The starting design is a 69-residue minibinder that sits against its target, a nucleotidyltransferase domain-containing protein from an Omnitrophica bacterium, mainly through its second helix. All structures and outcomes here are computed, not measured.

Target: MNLPVEEIVRIIRDRYPDTIAIYLFGSQAEGATHGESDLDLAVLLPYTTAAKVDLVEWIDLTQSIERCSEIDRVDLINLRRVDTVFRFQVVAKGNRIFCSDKSSADEFEILTIALYQQLEFERKEIIEEGIRSGRFHHV

Starting binder: QSDHEVLKEVLRDVFDQAGDEAPDDYVYRGVKNYMWMNGIKLSSGEDPTRAQFYAANKEVRAERRAAAQ

Co-folded model of the target and the binder:
């Protein structure tokens, strides 16, 4: 599959000229929720731009990418508007295919990883509390 | 609040934004993005399957056609 990466990046940037970074992810994301898409892209926008994204405009943008790539099942993710687990799948397991502001993208990735590690630590504490209180030690 | 009823509520909001003439693939993209951006999850924690979507979509489209009569 030959992805028209430069055209995809141009389409996104024509609509969102302040785009910080674009990530390609997909089958490498370990969540089962992505098994039905053929192309997975995430867009890192400045905070205020991301907050103002309109649903219809976002779907229209997704369809423009489907047309230029000739791929029917594209998911386009507003990366600031998804949860930490989703962000981690994108930044830790995906590939940055465009970047206009390395410092801002690096800061977002560092924060995402730190928040994900905190969630993992809290999950471990809940499991360990259950083992201590519940006498349960099997696999 | 079953997954089916959650999807119907999401679909109503998506149709309010996209219009009743939006094709099914457009609406399905809308449902997934709406749920992601608003933190709405099904009981499984996974995106709606196309089967779940089509079942809810059929009912909501029927509701909207009846209301337009």
């Amino acid at each position: 599959m030959n992805l028209p990466v430069e055209e995809i990046v141009r389409i996104i940037r024509d609509r969102y000229p302040d785009t910080i970074a674009i990530y390609l992810f997909g089958s490498q994301a370990e969540g089962a929720t992505h098994g039905e898409s053929d192309l997975d892209l995430a867009v890192l926008l400045p905070y205020t731009t991301a907050a103002k994204v309109d649903l219809v405009e976002w779907i229209d943008l997704t369809q423009s990418i489907e047309r230029c790539s000739e791929i029917d099942r594209v998911d386009l993710i507003n990366l600031r508007r998804v949860d930490t687990v989703f962000r981690f799948q994108v930044v830790a397991k995906g590939n940055r295919i465009f970047c206009s502001d390395k410092s801002s993208a690096d800061e977002f990735e560092i924060l995402t990883i730190a928040l994900y590690q905190q969630l993992e630590f809290e999950r471990k504490e809940i499991i360990e509390e259950g083992i201590r209180s519940g006498r349960f030690h099997h696999v | 609040q079953s997954d089916h009823e959650v999807l119907k509520e999401v679909l109503r909001d998506v149709f309010d934004q996209a219009g009743d003439e939006a094709p099914d693939d457009y609406v399905y993209r809308g449902v997934k993005n709406y749920m992601w951006m608003n933190g709405i999850k099904l009981s499984s924690g996974e995106d709606p399957t196309r089967a779940q979507f089509y079942a809810a979509n059929k009912e909501v489209r029927a509701e909207r056609r009846a209301a337009a009569q």

The binder's Gln17, Tyr26, Asn33 and Tyr34 meet a target helix carrying Leu55, Trp58 and Ile59. Nearby, the binder's Arg29, Lys32 and Lys41 form salt bridges with the target's Glu66, Asp75 and Asp83, respectively. Every replacement is made in the binder, starting from the running best, which is initially this design.

The short version for asparagine 33 to glutamate is that binding is likely much worse. Asn33 hydrogen-bonds to the target's Trp58, whereas the mutant has no reliable placement. A negative charge may be costly beside this largely hydrophobic surface.

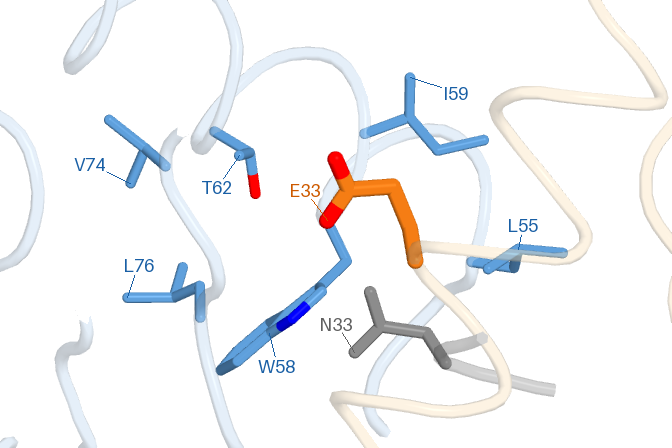
Asparagine 33 to glutamate near target Leu55, Trp58 and Ile59, with the old side chain gray, the new one orange and target residues blue. Here and below, any dashes link polar atoms that lie close in one sampled model; the description keeps to bonds found in a majority of the models.

According to the prediction, lysine 41 to proline makes the binder worse at holding the target. This loop position gives up its salt bridge to the target's Asp83, and proline supplies no lasting contact. The missing charge and a stiffer loop could both contribute.

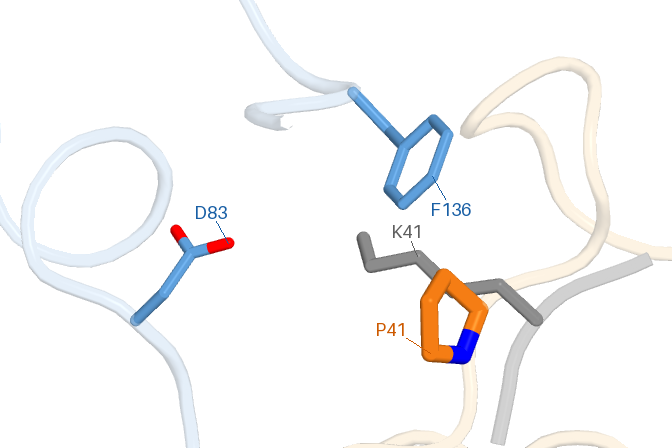
Lysine 41 to proline, with target Asp83 and Phe136.

Alanine 18 to tyrosine, in the first helix, greatly weakens predicted binding. Ala18 only grazes the target's Val56. Tyrosine instead reaches the target's Leu55, while the binder's Gln17 and Tyr34 both lose it, suggesting that the ring crowds out its neighbors.

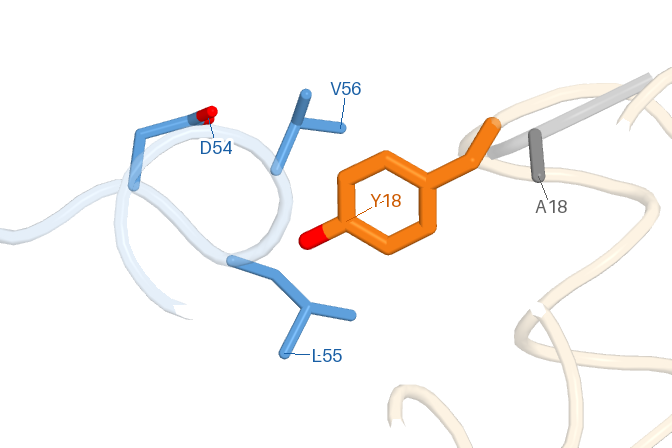
Alanine 18 to tyrosine beside target Leu55 and Val56, with the old binder overlaid on the new pose.

If tyrosine 26 is changed to glutamine, binding is expected to fall sharply. Tyr26 lies against the target's Ile59 and Gln63 and hydrogen-bonds to its Asp60 and Val56 backbone. The mutant cannot be placed with confidence, perhaps because glutamine lacks the ring's packing surface and reach.

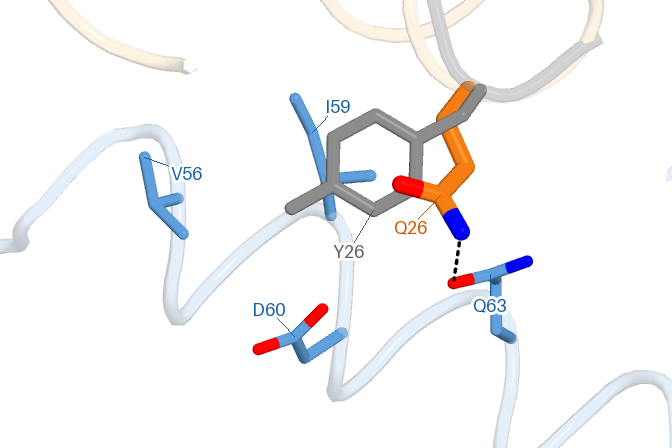
Tyrosine 26 to glutamine, with target Val56, Ile59, Asp60 and Gln63.

The tryptophan 36 to leucine mutant looks, in the model, like a far worse binder than the running best. Trp36, on the second helix, covers the target's Asp75, Ile77 and Phe86. Leucine keeps the last two and adds Val82 but leaves Asp75, so a shorter, purely nonpolar side chain appears insufficient.

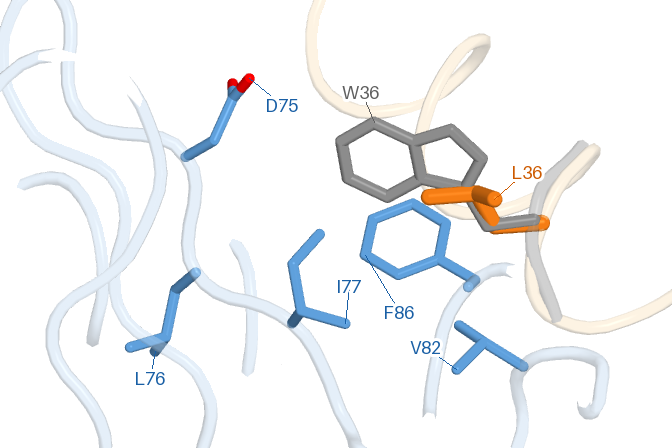
Tryptophan 36 to leucine, with target Asp75, Ile77, Val82 and Phe86.

What glutamate 46 to glycine produces is essentially unaltered predicted binding. The loop residue's contact with the target's Thr33 disappears, which suggests that it contributes little. The starting design remains the running best.

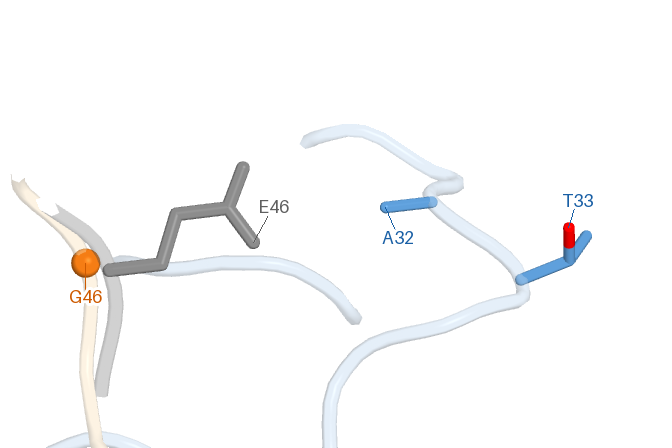
Glutamate 46 to glycine, with target Ala32 and Thr33.

For asparagine 33 to aspartate, the short version is a large predicted loss of binding. Aspartate nearly matches the shape of the asparagine that bonds to the target's Trp58, yet no dependable pose emerges. Together with the glutamate result, this points to charge more than length.

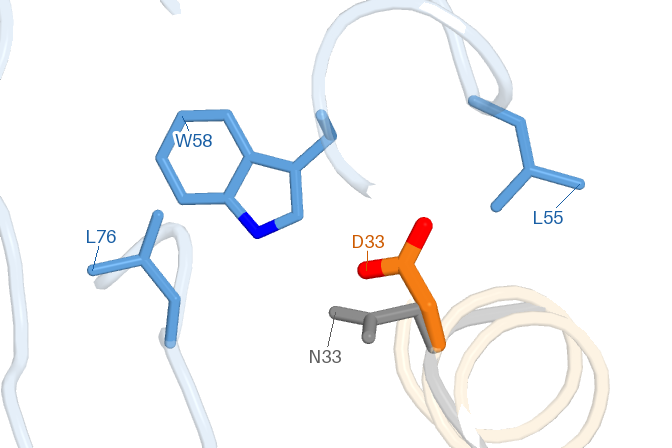
Asparagine 33 to aspartate, overlaid on the earlier design's pose, with target Leu55, Trp58 and Leu76.

The prediction is that glutamine 17 to tyrosine leaves the binder far less able to hold the target. Gln17 rests on the target's Leu55 from the first helix. A rigid ring may not fit there, although the mutant's position is too uncertain to show the cause.

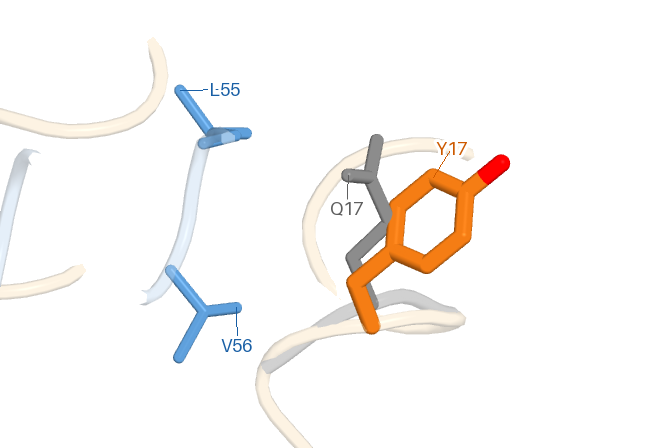
Glutamine 17 to tyrosine, overlaid on the earlier design's pose, with target Leu55 and Val56.

Alanine 18 to valine and glycine 30 to alanine, made together, strengthen predicted binding. Both original residues only skim the target. Val18 now meets the target's Val56 and Ala30 its Leu55, while the binder's Asn33 gains the target's Ile59. Small nonpolar additions plausibly fill gaps, and alanine also favors a helix, but neither replacement can be credited alone. Both are carried forward.

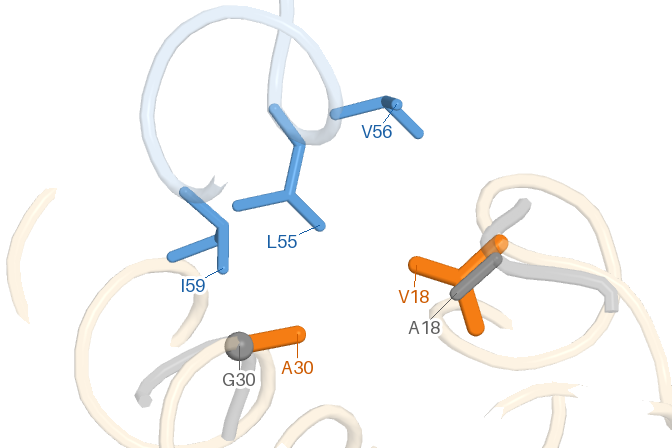
Alanine 18 to valine and glycine 30 to alanine, with target Leu55, Val56 and Ile59.

If tryptophan 36 becomes arginine, binding is expected to rise. Arg36 stays against the target's Ile77, leaves Phe86 and turns simple contact with Asp75 into a salt bridge, while the binder's Lys32 loses its own bridge to that aspartate. Unlike leucine, arginine offers both a long stem and a complementary charge, which may explain the difference. This mutant becomes the running best.

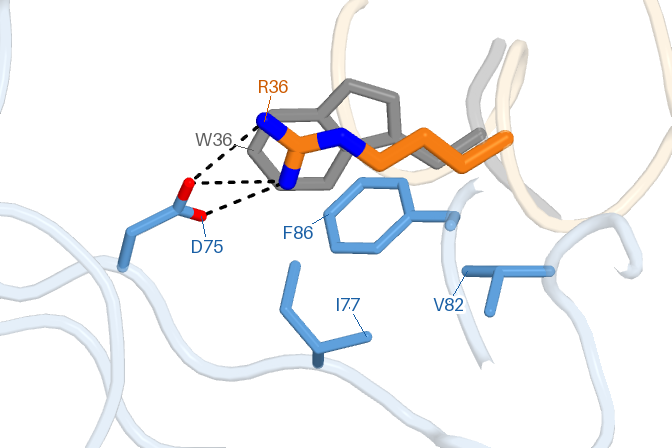
Tryptophan 36 to arginine, with target Asp75, Ile77, Val82 and Phe86.

The methionine 37 to tryptophan mutant is predicted to be a better binder than the running best. Met37 contacts the target's Trp58 and Arg81, with a backbone hydrogen bond to the latter. Tryptophan preserves these and extends over the target's Val53, Asp54, Leu55 and Asn78, apparently filling a broad site. The binder's Arg36 shifts from the target's Ile77 to Val82 and Phe86. Trp37 is retained.

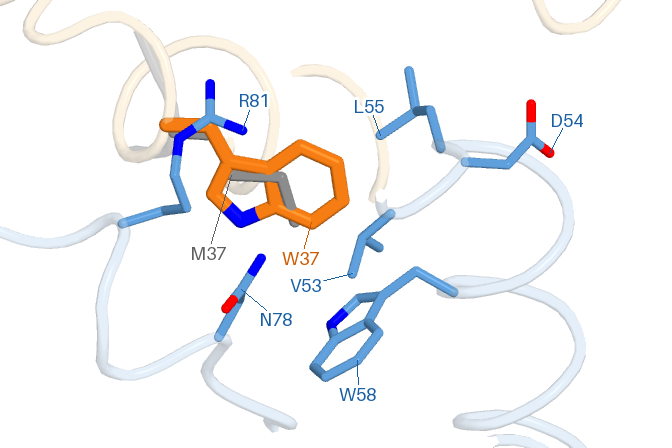
Methionine 37 to tryptophan, with target Val53, Asp54, Leu55, Trp58, Asn78 and Arg81.

What valine 18 to alanine and tryptophan 37 to methionine jointly produce is weaker predicted binding. Ala18 hardly reaches the target's Val56, and Met37 keeps Val53, Asn78 and Arg81 but loses Asp54, Leu55 and Trp58. Reduced packing is a reasonable explanation, though the cost cannot be divided between the two reversions.

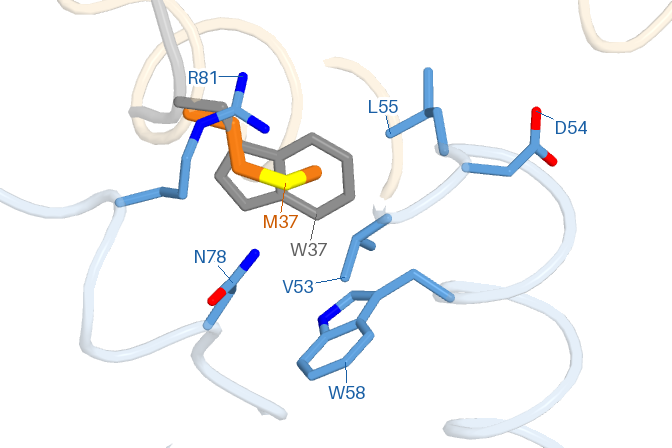
The tryptophan 37 to methionine replacement, with target Val53, Asp54, Leu55, Trp58, Asn78 and Arg81.

In short, asparagine 33 to methionine likely worsens binding. In the running best, Asn33 only brushes the target. Methionine presses against the target's Leu55, Trp58 and Ile59, but the binder's Tyr26 loses its hydrogen bond to the target's Asp60. The added bulk may shift the helix, so this site seems sensitive to size as well as charge.

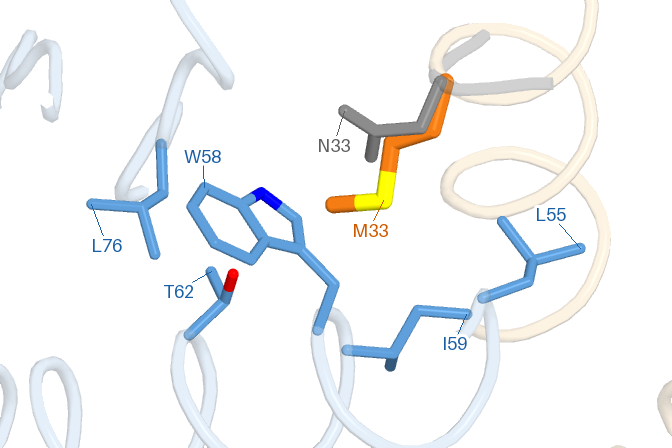
Asparagine 33 to methionine, with target Leu55, Trp58 and Ile59.

According to the model, alanine 30 to valine loosens the binder's hold. Valine still touches the target's Leu55, but the binder's Gln17, Val18 and Tyr26 lose their links to the target's Leu55, Val56 and Asp60, respectively. The branched side chain probably needs more room than is available.

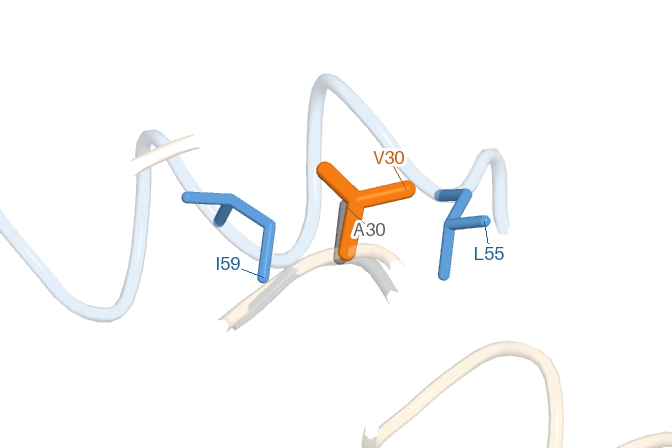
Alanine 30 to valine, with target Leu55 and Ile59.

Tryptophan 37 to glutamine severely weakens computed binding. Glutamine keeps the packing and backbone hydrogen bond at the target's Arg81 but abandons the rest of the patch under the ring. The binder's Asn33 regains its bond to the target's Trp58, evidently without compensating. A large, mostly nonpolar surface appears to be what this position needs.

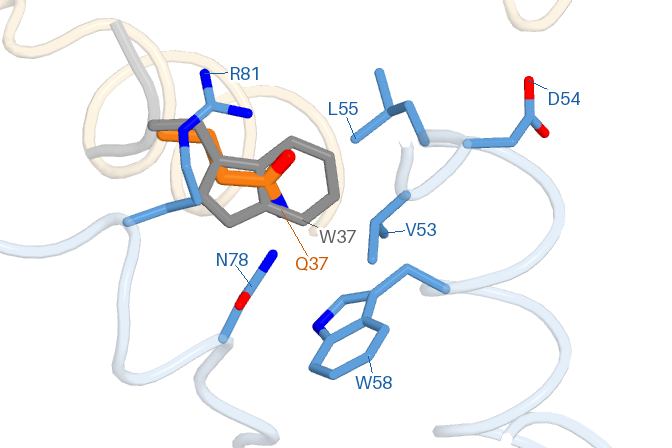
Tryptophan 37 to glutamine, with target Val53, Leu55, Trp58 and Arg81.

If arginine 29 is changed to tyrosine, binding is expected to stay about level. Both side chains lie along the target's Ile59 and Thr62. Tyrosine trades the salt bridge to the target's Glu66 for hydrogen bonds to that residue and the Asp72 backbone, apparently an even exchange. Arg29 is kept.

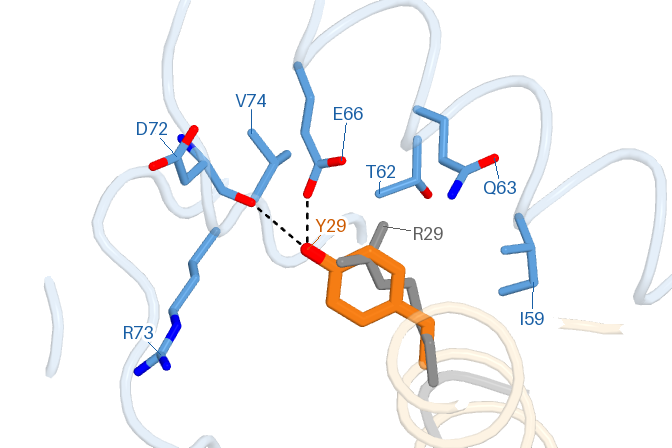
Arginine 29 to tyrosine, with target Ile59, Thr62, Glu66 and Asp72.

The best design overall carries Val18, Ala30, Arg36 and Trp37. It has a confidently modelled interface and is predicted to bind far better than the start.

Final binder: QSDHEVLKEVLRDVFDQVGDEAPDDYVYRAVKNYMRWNGIKLSSGEDPTRAQFYAANKEVRAERRAAAQ

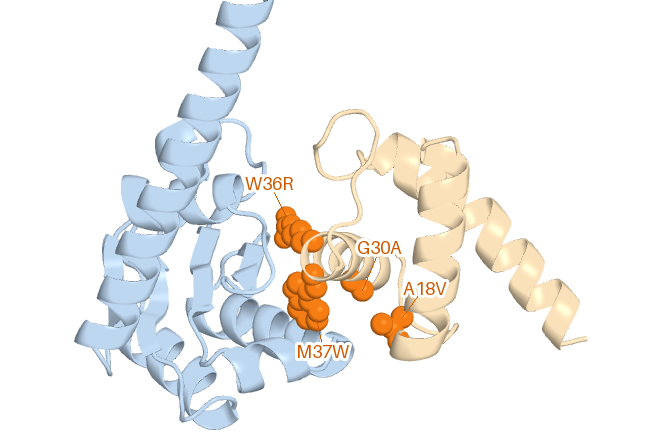
The final complex, with the target pale blue, the binder pale orange and side chains that differ from the start as orange spheres.

The predictions favor a binder that fits closely around the target's Leu55 and pairs with its nearby acidic residues. The second helix carries most of the interface, with a large aromatic at position 37 spanning the target's Val53 to Arg81 patch, tyrosine at 26 for its Ile59 and Asp60, and arginine at 36 for its Asp75. The binder's Lys41 adds a bridge to the target's Asp83, while position 29 accepts arginine or tyrosine and position 46 tolerates glycine.

Beside the target's Leu55 and Val56, where the binder's Gln17 and Tyr34 also sit, the models prefer small nonpolar residues, with Val18 and Ala30 favored as a pair, and a compact, neutral side chain at 33. They disfavor tyrosine at 17 or 18, valine at 30, acids or methionine at 33, proline at 41, and smaller side chains at 26, 36 or 37.